The target is a bacterial antibiotic biosynthesis monooxygenase.

Target sequence: MLAVFAKCIVQKGQEGEFLKLAHALAEKSREEAKNVSYDVLTDPQGTDNAYYFLEKWQDKAGLDLHMQQQYFVDTIAAVGKISEGDLEIHLYETV

Starting binder sequence: QKEEEEIKELIKALKFLIQFGLDVGSRGMNEEEYNDFVANILKLFAKTTGKTVEEVAEILYRLR

Folding the sequences together gives this model.
Amino acid sequence: MLAVFAKCIVQKGQEGEFLKLAHALAEKSREEAKNVSYDVLTDPQGTDNAYYFLEKWQDKAGLDLHMQQQYFVDTIAAVGKISEGDLEIHLYETV
Amino acid sequence: QKEEEEIKELIKALKFLIQFGLDVGSRGMNEEEYNDFVANILKLFAKTTGKTVEEVAEILYRLR
């Protein structure tokens, strides 16, 4: 099982649009057969424009297929336009 | 100026897709699998933006 943890810094004032995009992405992602979980997170002790994706996928093939969905590409492109800096992304395996 | 801003936004959008594709998707792929994966993402991005694949490839070149 794979876990993905990604951090995104959103441009000030674009947080509402980001959440709309991110929740729609999460909802569609949970419909994929190999998705185990998909959560959008904040850090209550962090900045108010930092958001996180916490995802679990049954295997690498499921994650690879997810990244090749039109809705994924549409959403990540839109998120990129309203974000600051680089995406921080980490991949883990369960033991 | 307006064209330049559009290009900057497309660069930002493509950069996020490449980070997901390269940092996550490339793991465990051989060269052929990786090339096909990236080509597929670029085709999808062309559809997302209404650009041709050639225009998307030019944007990718500017990221390097």
């Amino acid at each position: 099982m794979l876990a993905v943890f990604a951090k995104c810094i959103v441009q000030k004032g674009q947080e509402g649009e980001f959440l709309k995009l991110a929740h729609a992405l999460a909802e569609k992602s949970r419909e994929e057969a190999k998705n185990v979980s998909y959560d959008v997170l904040t850090d209550p002790q962090g900045t108010d424009n930092a958001y996180y994706f916490l995802e679990k996928w049954q295997d690498k093939a499921g994650l690879d297929l997810h990244m090749q969905q039109q809705y994924f590409v549409d959403t990540i492109a839109a998120v990129g336009k309203i974000s600051e800096g680089d995406l921080e992304i980490h991949l883990y395996e369960t033991v | 100026q307006k064209e330049e801003e559009e290009i900057k936004e497309l660069i930002k959008a493509l950069k996020f897709l490449i980070q997901f594709g390269l940092d996550v998707g490339s793991r465990g792929m051989n060269e052929e699998e990786y090339n096909d994966f990236v080509a597929n993402i670029l085709k999808l991005f062309a559809k997302t933006t209404g650009k041709t694949v050639e225009e998307v490839a030019e944007i990718l070149y500017r990221l390097r």

All structures and outcomes described here were computed, and none has been tested by experiment.

## Design 1: A57I

Given A57I, the starting binder was predicted to bind the target better. Position 57, in the binder's third helix, made no steady target contact as alanine or isoleucine, so the contacts did not explain the gain. This design became the current lead.

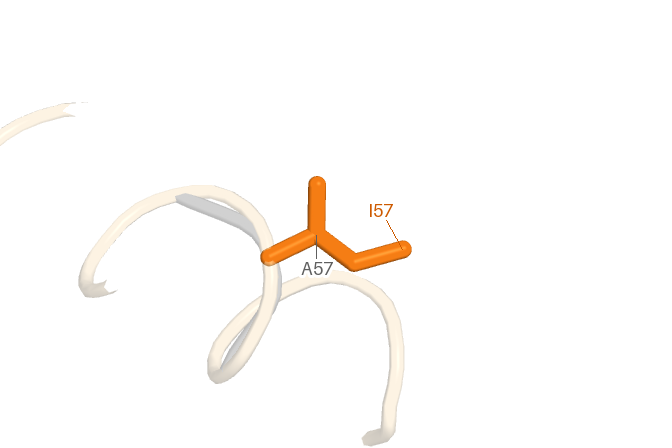
A57I, with no target residue near enough to draw; close-ups show old side chains in gray, new ones in orange and target residues in blue. Dashes in these pictures mark polar contacts in a single prediction; the discussion ignores those that don't recur across predictions.

## Design 2: A13L, L17A, F20H

The predicted outcome of A13L, L17A and F20H was a greatly destabilized complex, with no reliable binding arrangement. In the binder's first helix, Ala13 had rested against the target's Ala77 and Lys81, Leu17 against Val73 and Ile76, and Phe20 against Met67, Phe72, Ile76, Leu87 and Ile89. Crowding at 13 or lost hydrophobic contact at 17 and 20 could each have contributed.

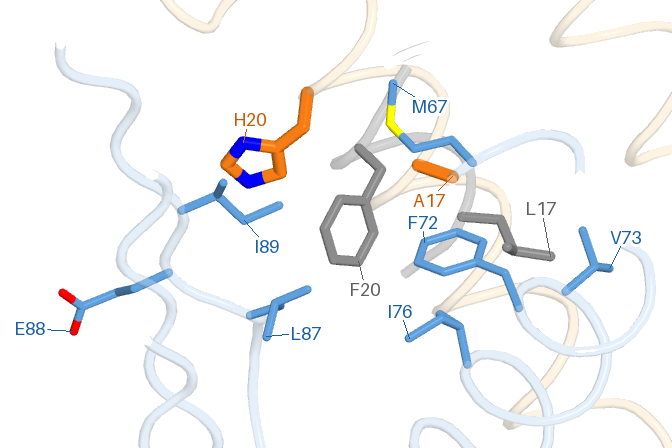
F20H and L17A laid onto the earlier pose, near the target's Met67, Phe72, Val73 and Ile76.

## Design 3: L10Y, S26W, R27Q

The L10Y, S26W, R27Q variant was predicted to be a far weaker binder than the current lead. The binder's Tyr10 leaned more fully on the target's Lys81, and Trp26 found no steady partner. In the binder's loop, Gln27 kept the backbone hydrogen bond to the target's Lys60 but lost arginine's contact with Leu91. The binder's Lys12 and Val24 also lost hydrogen bonds, and no single cause could be identified.

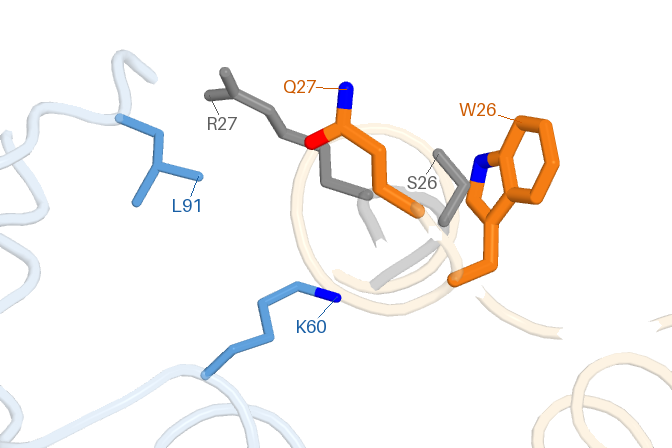
R27Q and S26W beside the target's Lys60 and Leu91.

## Design 4: F16L

With F16L, the binder was expected to bind far worse, and no dependable complex emerged. Phe16, in its first helix, had lain against the target's Ile76, Val79, Gly80, Ser83, Asp86 and Leu87. Leucine is also hydrophobic, so this site probably needed the size or flat face of the ring.

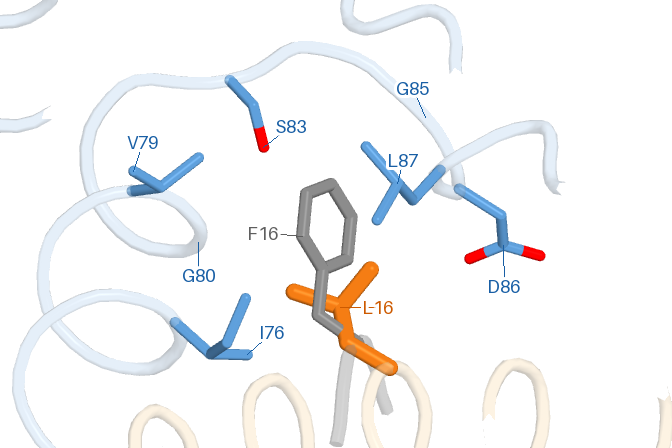
F16L beside the target's Ile76, Val79, Gly80 and Leu87.

## Design 5: K12R, A13V, F37V

Together, K12R, A13V and F37V were predicted to destabilize the complex severely, leaving its geometry uncertain. The binder's Lys12 had hydrogen-bonded to the target's backbone at Lys81 and Ser83, while Phe37, in the second helix, had covered the target's Asp64, Met67 and Gln68. Valine may have been too bulky at 13, too small at 37, or both.

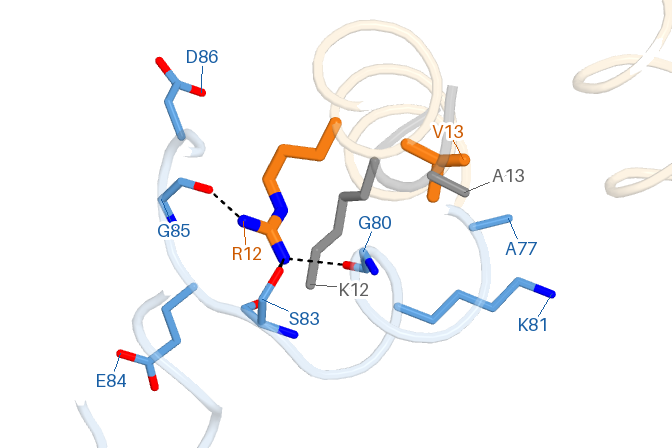
K12R and A13V near the target's Ala77, Gly80, Lys81 and Ser83.

## Design 6: K15R, G21A, L44K

The K15R, G21A, L44K variant was a stronger predicted binder than the current lead. In the binder's second helix, Lys44 kept leucine's contacts with the target's Gln70 and Val73 and added a hydrogen bond to the backbone of Gln68. Lysine offers both a hydrocarbon stem and a polar tip, which may have suited this site. The binder's Arg15 lost lysine's salt bridge to the target's Asp86, while Ala21 made no steady contact but may have stabilized its helix. The credit could not be divided, and all three mutations were carried forward.

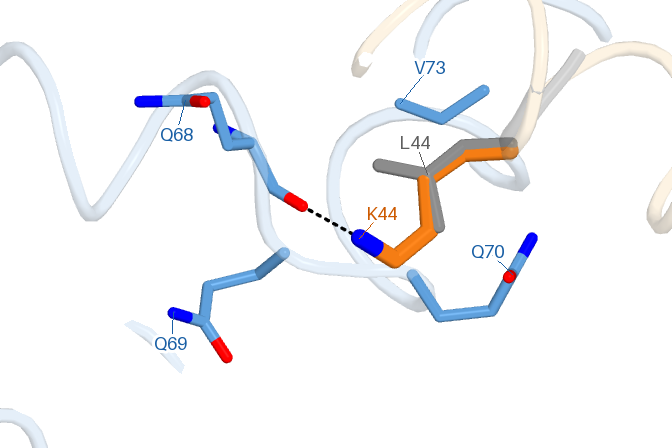
L44K beside the target's Gln68, Gln69, Gln70 and Val73.

## Design 7: L17T, Q19E, F20Y

Given L17T, Q19E and F20Y, the binder was expected to bind far worse. Its Thr17 only grazed the target's Ile76, Glu19 lost glutamine's hydrogen bond to the Leu87 backbone, and Tyr20 kept only Ile89 among phenylalanine's partners. Added polarity probably fitted this hydrophobic surface poorly, though the mutations were not separated.

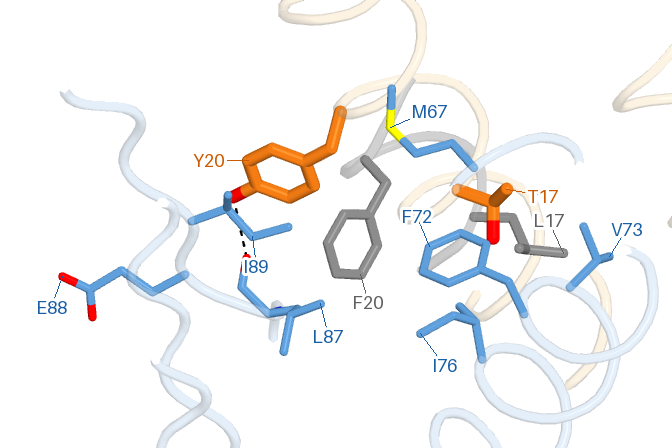
F20Y and L17T near the target's Phe72, Ile76, Leu87 and Ile89.

## Design 8: E9D, F45L, K47F

The computed outcome of E9D, F45L and K47F was a less stable complex. The binder's Asp9 made fuller contact with the target's Lys81, Leu45 touched Val73 where phenylalanine had touched Ala77, and Phe47, like lysine, only brushed Gln70. The binder's Lys12, Ala13 and Phe16 also lost contacts, suggesting a slight shift of the first helix.

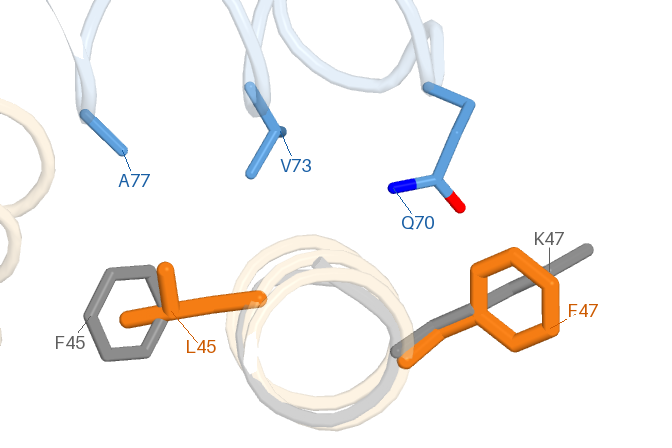
F45L and K47F near the target's Gln70, Val73 and Ala77.

## Design 9: A13S

The A13S variant was about equal to the current lead in predicted binding. The binder's Ser13 stayed against the target's Ala77 and hydrogen-bonded to its backbone, but lost contact with Lys81. These changes may have offset each other, and the lead stood.

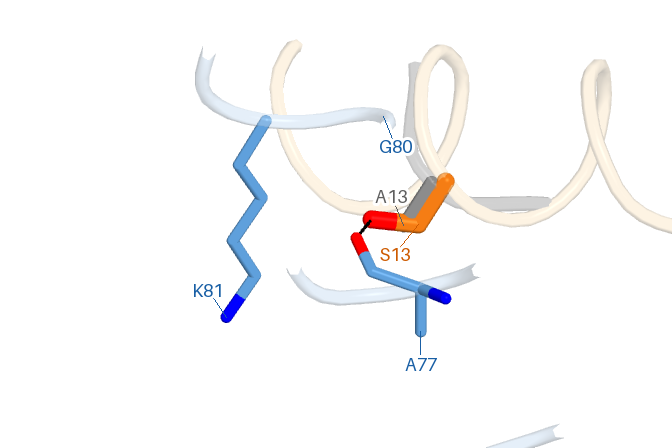
A13S beside the target's Ala77, Gly80 and Lys81.

## Design 10: F16S, I41L, T48V

With F16S, I41L and T48V, the binder was predicted to bind far worse, and it could not be placed reliably. Its Ile41 had only skimmed the target, but Thr48 had hydrogen-bonded to the target's Gln70 and Asp74, which valine's side chain cannot do. Given the F16L result, losing the ring at 16 was a plausible cause in itself.

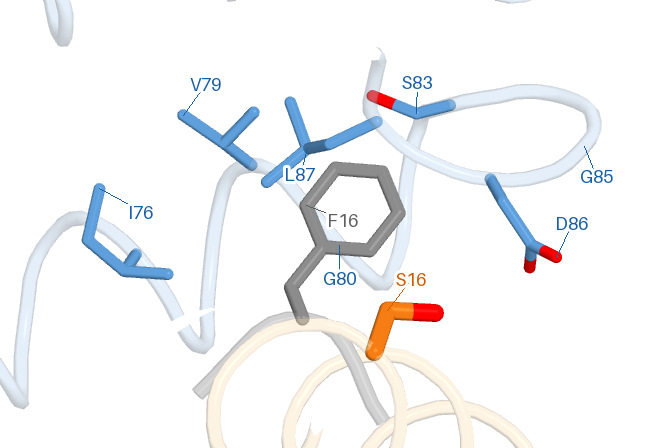
F16S laid onto the earlier pose, near the target's Ile76, Val79, Gly80 and Leu87.

## Design 11: F37R

The modelled outcome of F37R was a much less stable complex. The binder's Arg37 formed a salt bridge with the target's Asp64 and still touched Gln68, but the target's Met67 lost contact with both this position and the binder's Phe20. An ion pair apparently could not replace hydrophobic cover over the methionine.

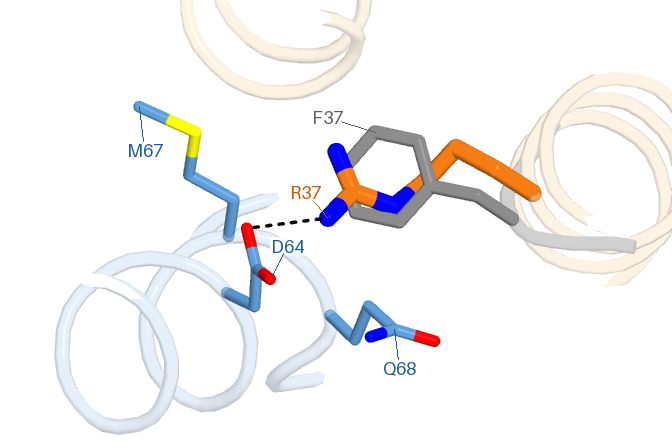
F37R beside the target's Asp64, Met67 and Gln68.

## Design 12: E5K, A13S, V24L

The E5K, A13S, V24L variant was predicted to be a stronger binder than the current lead. Late in the binder's first helix, Leu24 kept valine's contacts with the target's Lys60, Leu63 and Met67 and also reached Val4, Ile89 and Leu91. The binder's Ser13 again bonded to the target's Ala77 backbone, and position 5 still had no steady partner. Since A13S alone had changed little, fuller hydrophobic packing at 24 was a reasonable explanation, although E5K could not be excluded. All three mutations entered the lead.

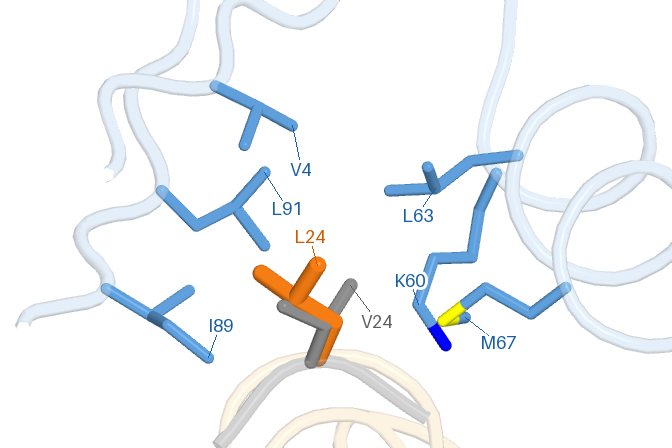
V24L among the target's Val4, Leu63, Met67, Ile89 and Leu91.

## Design 13: F20M

Given F20M, the binder was expected to bind far worse. Its Met20 still met the target's Met67, Phe72 and Ile89 but lost Ile76 and Leu87, and the binder's Gln19 lost its hydrogen bond to that leucine's backbone. A slender, flexible chain probably could not span the patch as the ring had.

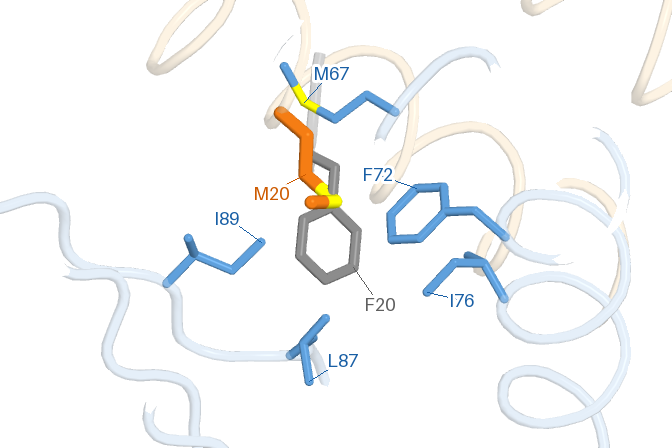
F20M among the target's Met67, Phe72, Ile76, Leu87 and Ile89.

## Design 14: T48A

T48A was predicted to destabilize the complex. The binder's Ala48 still touched the target's Asp74, but threonine's hydrogen bonds to Gln70 and Asp74 were gone, and the binder's Leu17, Lys44 and Phe45 lost interactions too. The hydroxyl likely helped anchor the second helix.

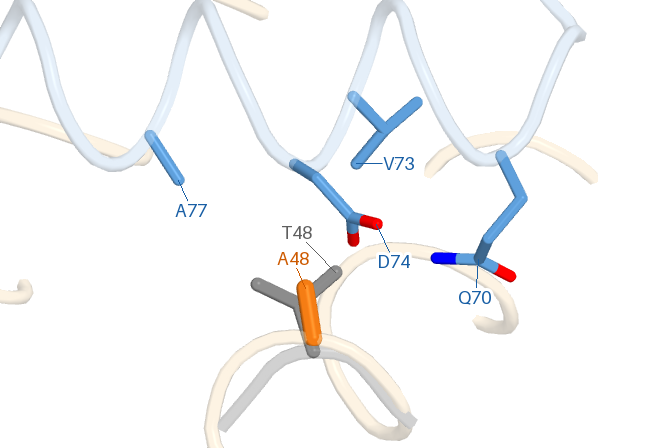
T48A near the target's Gln70 and Asp74.

## Design 15: E9R

The E9R variant was a weaker predicted binder than the current lead. Binder position 9 touched the target's Lys81 before and after, so the contacts did not explain the loss. Repulsion between the positive charges was one possibility.

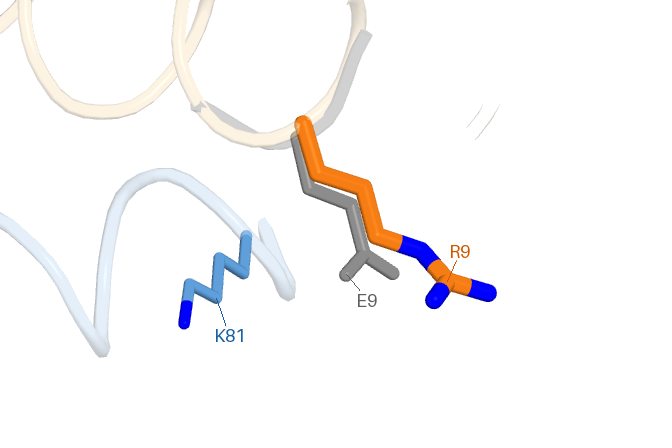
E9R beside the target's Lys81.

## Design 16: E9D, F20M, D23E

With E9D, F20M and D23E, the binder was expected to bind worse. Its Met20 again missed the target's Ile76 and Leu87, Glu23 loosened aspartate's contact with Ile89, and Asp9 reached Gly80 as well as Lys81. The penalty was milder than for F20M alone, hinting at partial compensation by the other mutations.

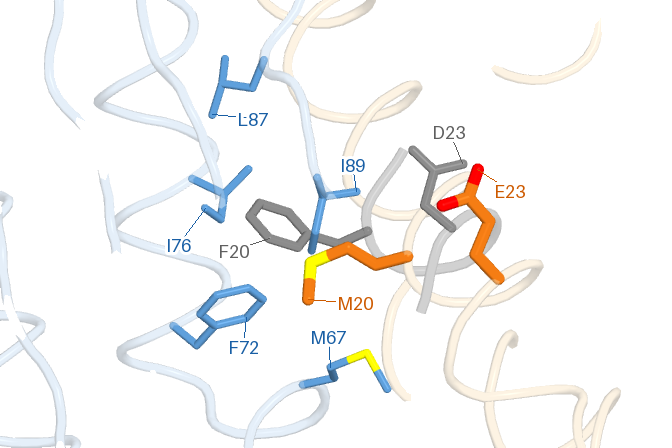
F20M and D23E near the target's Met67, Phe72, Leu87 and Ile89.

## Design 17: T48Y

The predicted outcome of T48Y was a destabilized complex. The binder's Tyr48 lay against the target's Asp74 and Ala77 but made neither of threonine's hydrogen bonds. Its hydroxyl probably sat too far out, and the added bulk did not compensate.

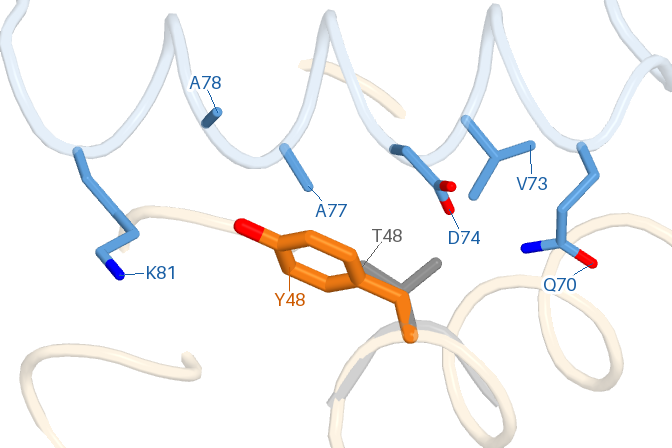
T48Y near the target's Gln70, Asp74 and Ala77.

## Design 18: L17Q, N40L, T48W

The L17Q, N40L, T48W variant was predicted to be a far weaker binder than the current lead, with no trustworthy binding geometry. It put a polar group where the binder's Leu17 had met the target's Phe72, Val73 and Ile76. It also removed Asn40, which had hydrogen-bonded to the target's Gln68, and the Thr48 hydroxyl. Any of these could have contributed.

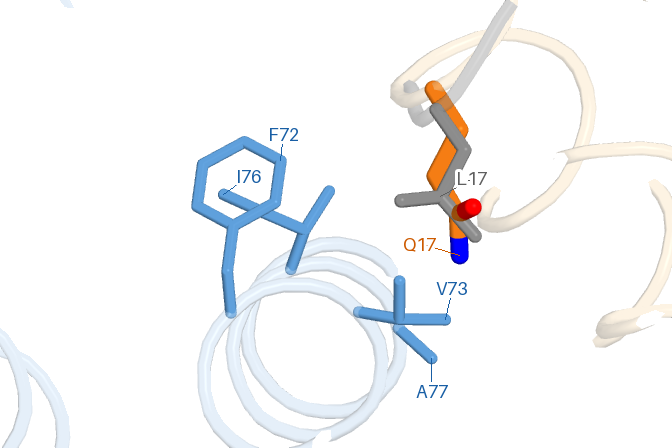
L17Q near the target's Phe72, Val73 and Ile76.

## What the target favors

Design 12 was the best overall, with a confidently modelled interface and far better predicted binding than the start. It carried E5K, A13S, K15R, G21A, V24L, L44K and A57I.

Final binder sequence: QKEEKEIKELIKSLRFLIQFALDLGSRGMNEEEYNDFVANILKKFAKTTGKTVEEVIEILYRLR

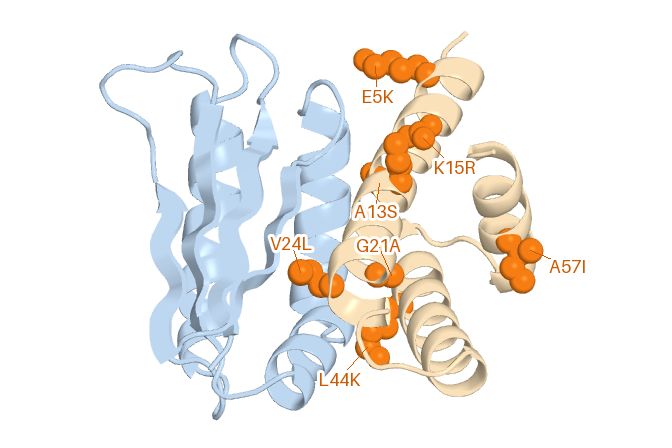
The final complex, with the target in pale blue, the binder in pale orange and side chains that differ from the start as orange spheres.

The predictions favor a hydrophobic face on the binder's first helix, with phenylalanine at 16 and 20 against the surface around the target's Ile76 and Leu87. Leucine appears to suit 17 and 24, and alanine or serine 13, although other choices there were tried only in combination. On the second helix, they favor phenylalanine at 37 over the target's Met67, threonine at 48 to bond with Gln70 and Asp74 and, less certainly, lysine at 44 beside Gln68.

They disfavor giving up the rings at 16, 20 and 37, even for another hydrophobic residue or a salt bridge. Also best avoided are arginine at 9, next to the target's Lys81, side chains at 48 that lose threonine's hydrogen bonds and, probably, polar residues at 17 and 20.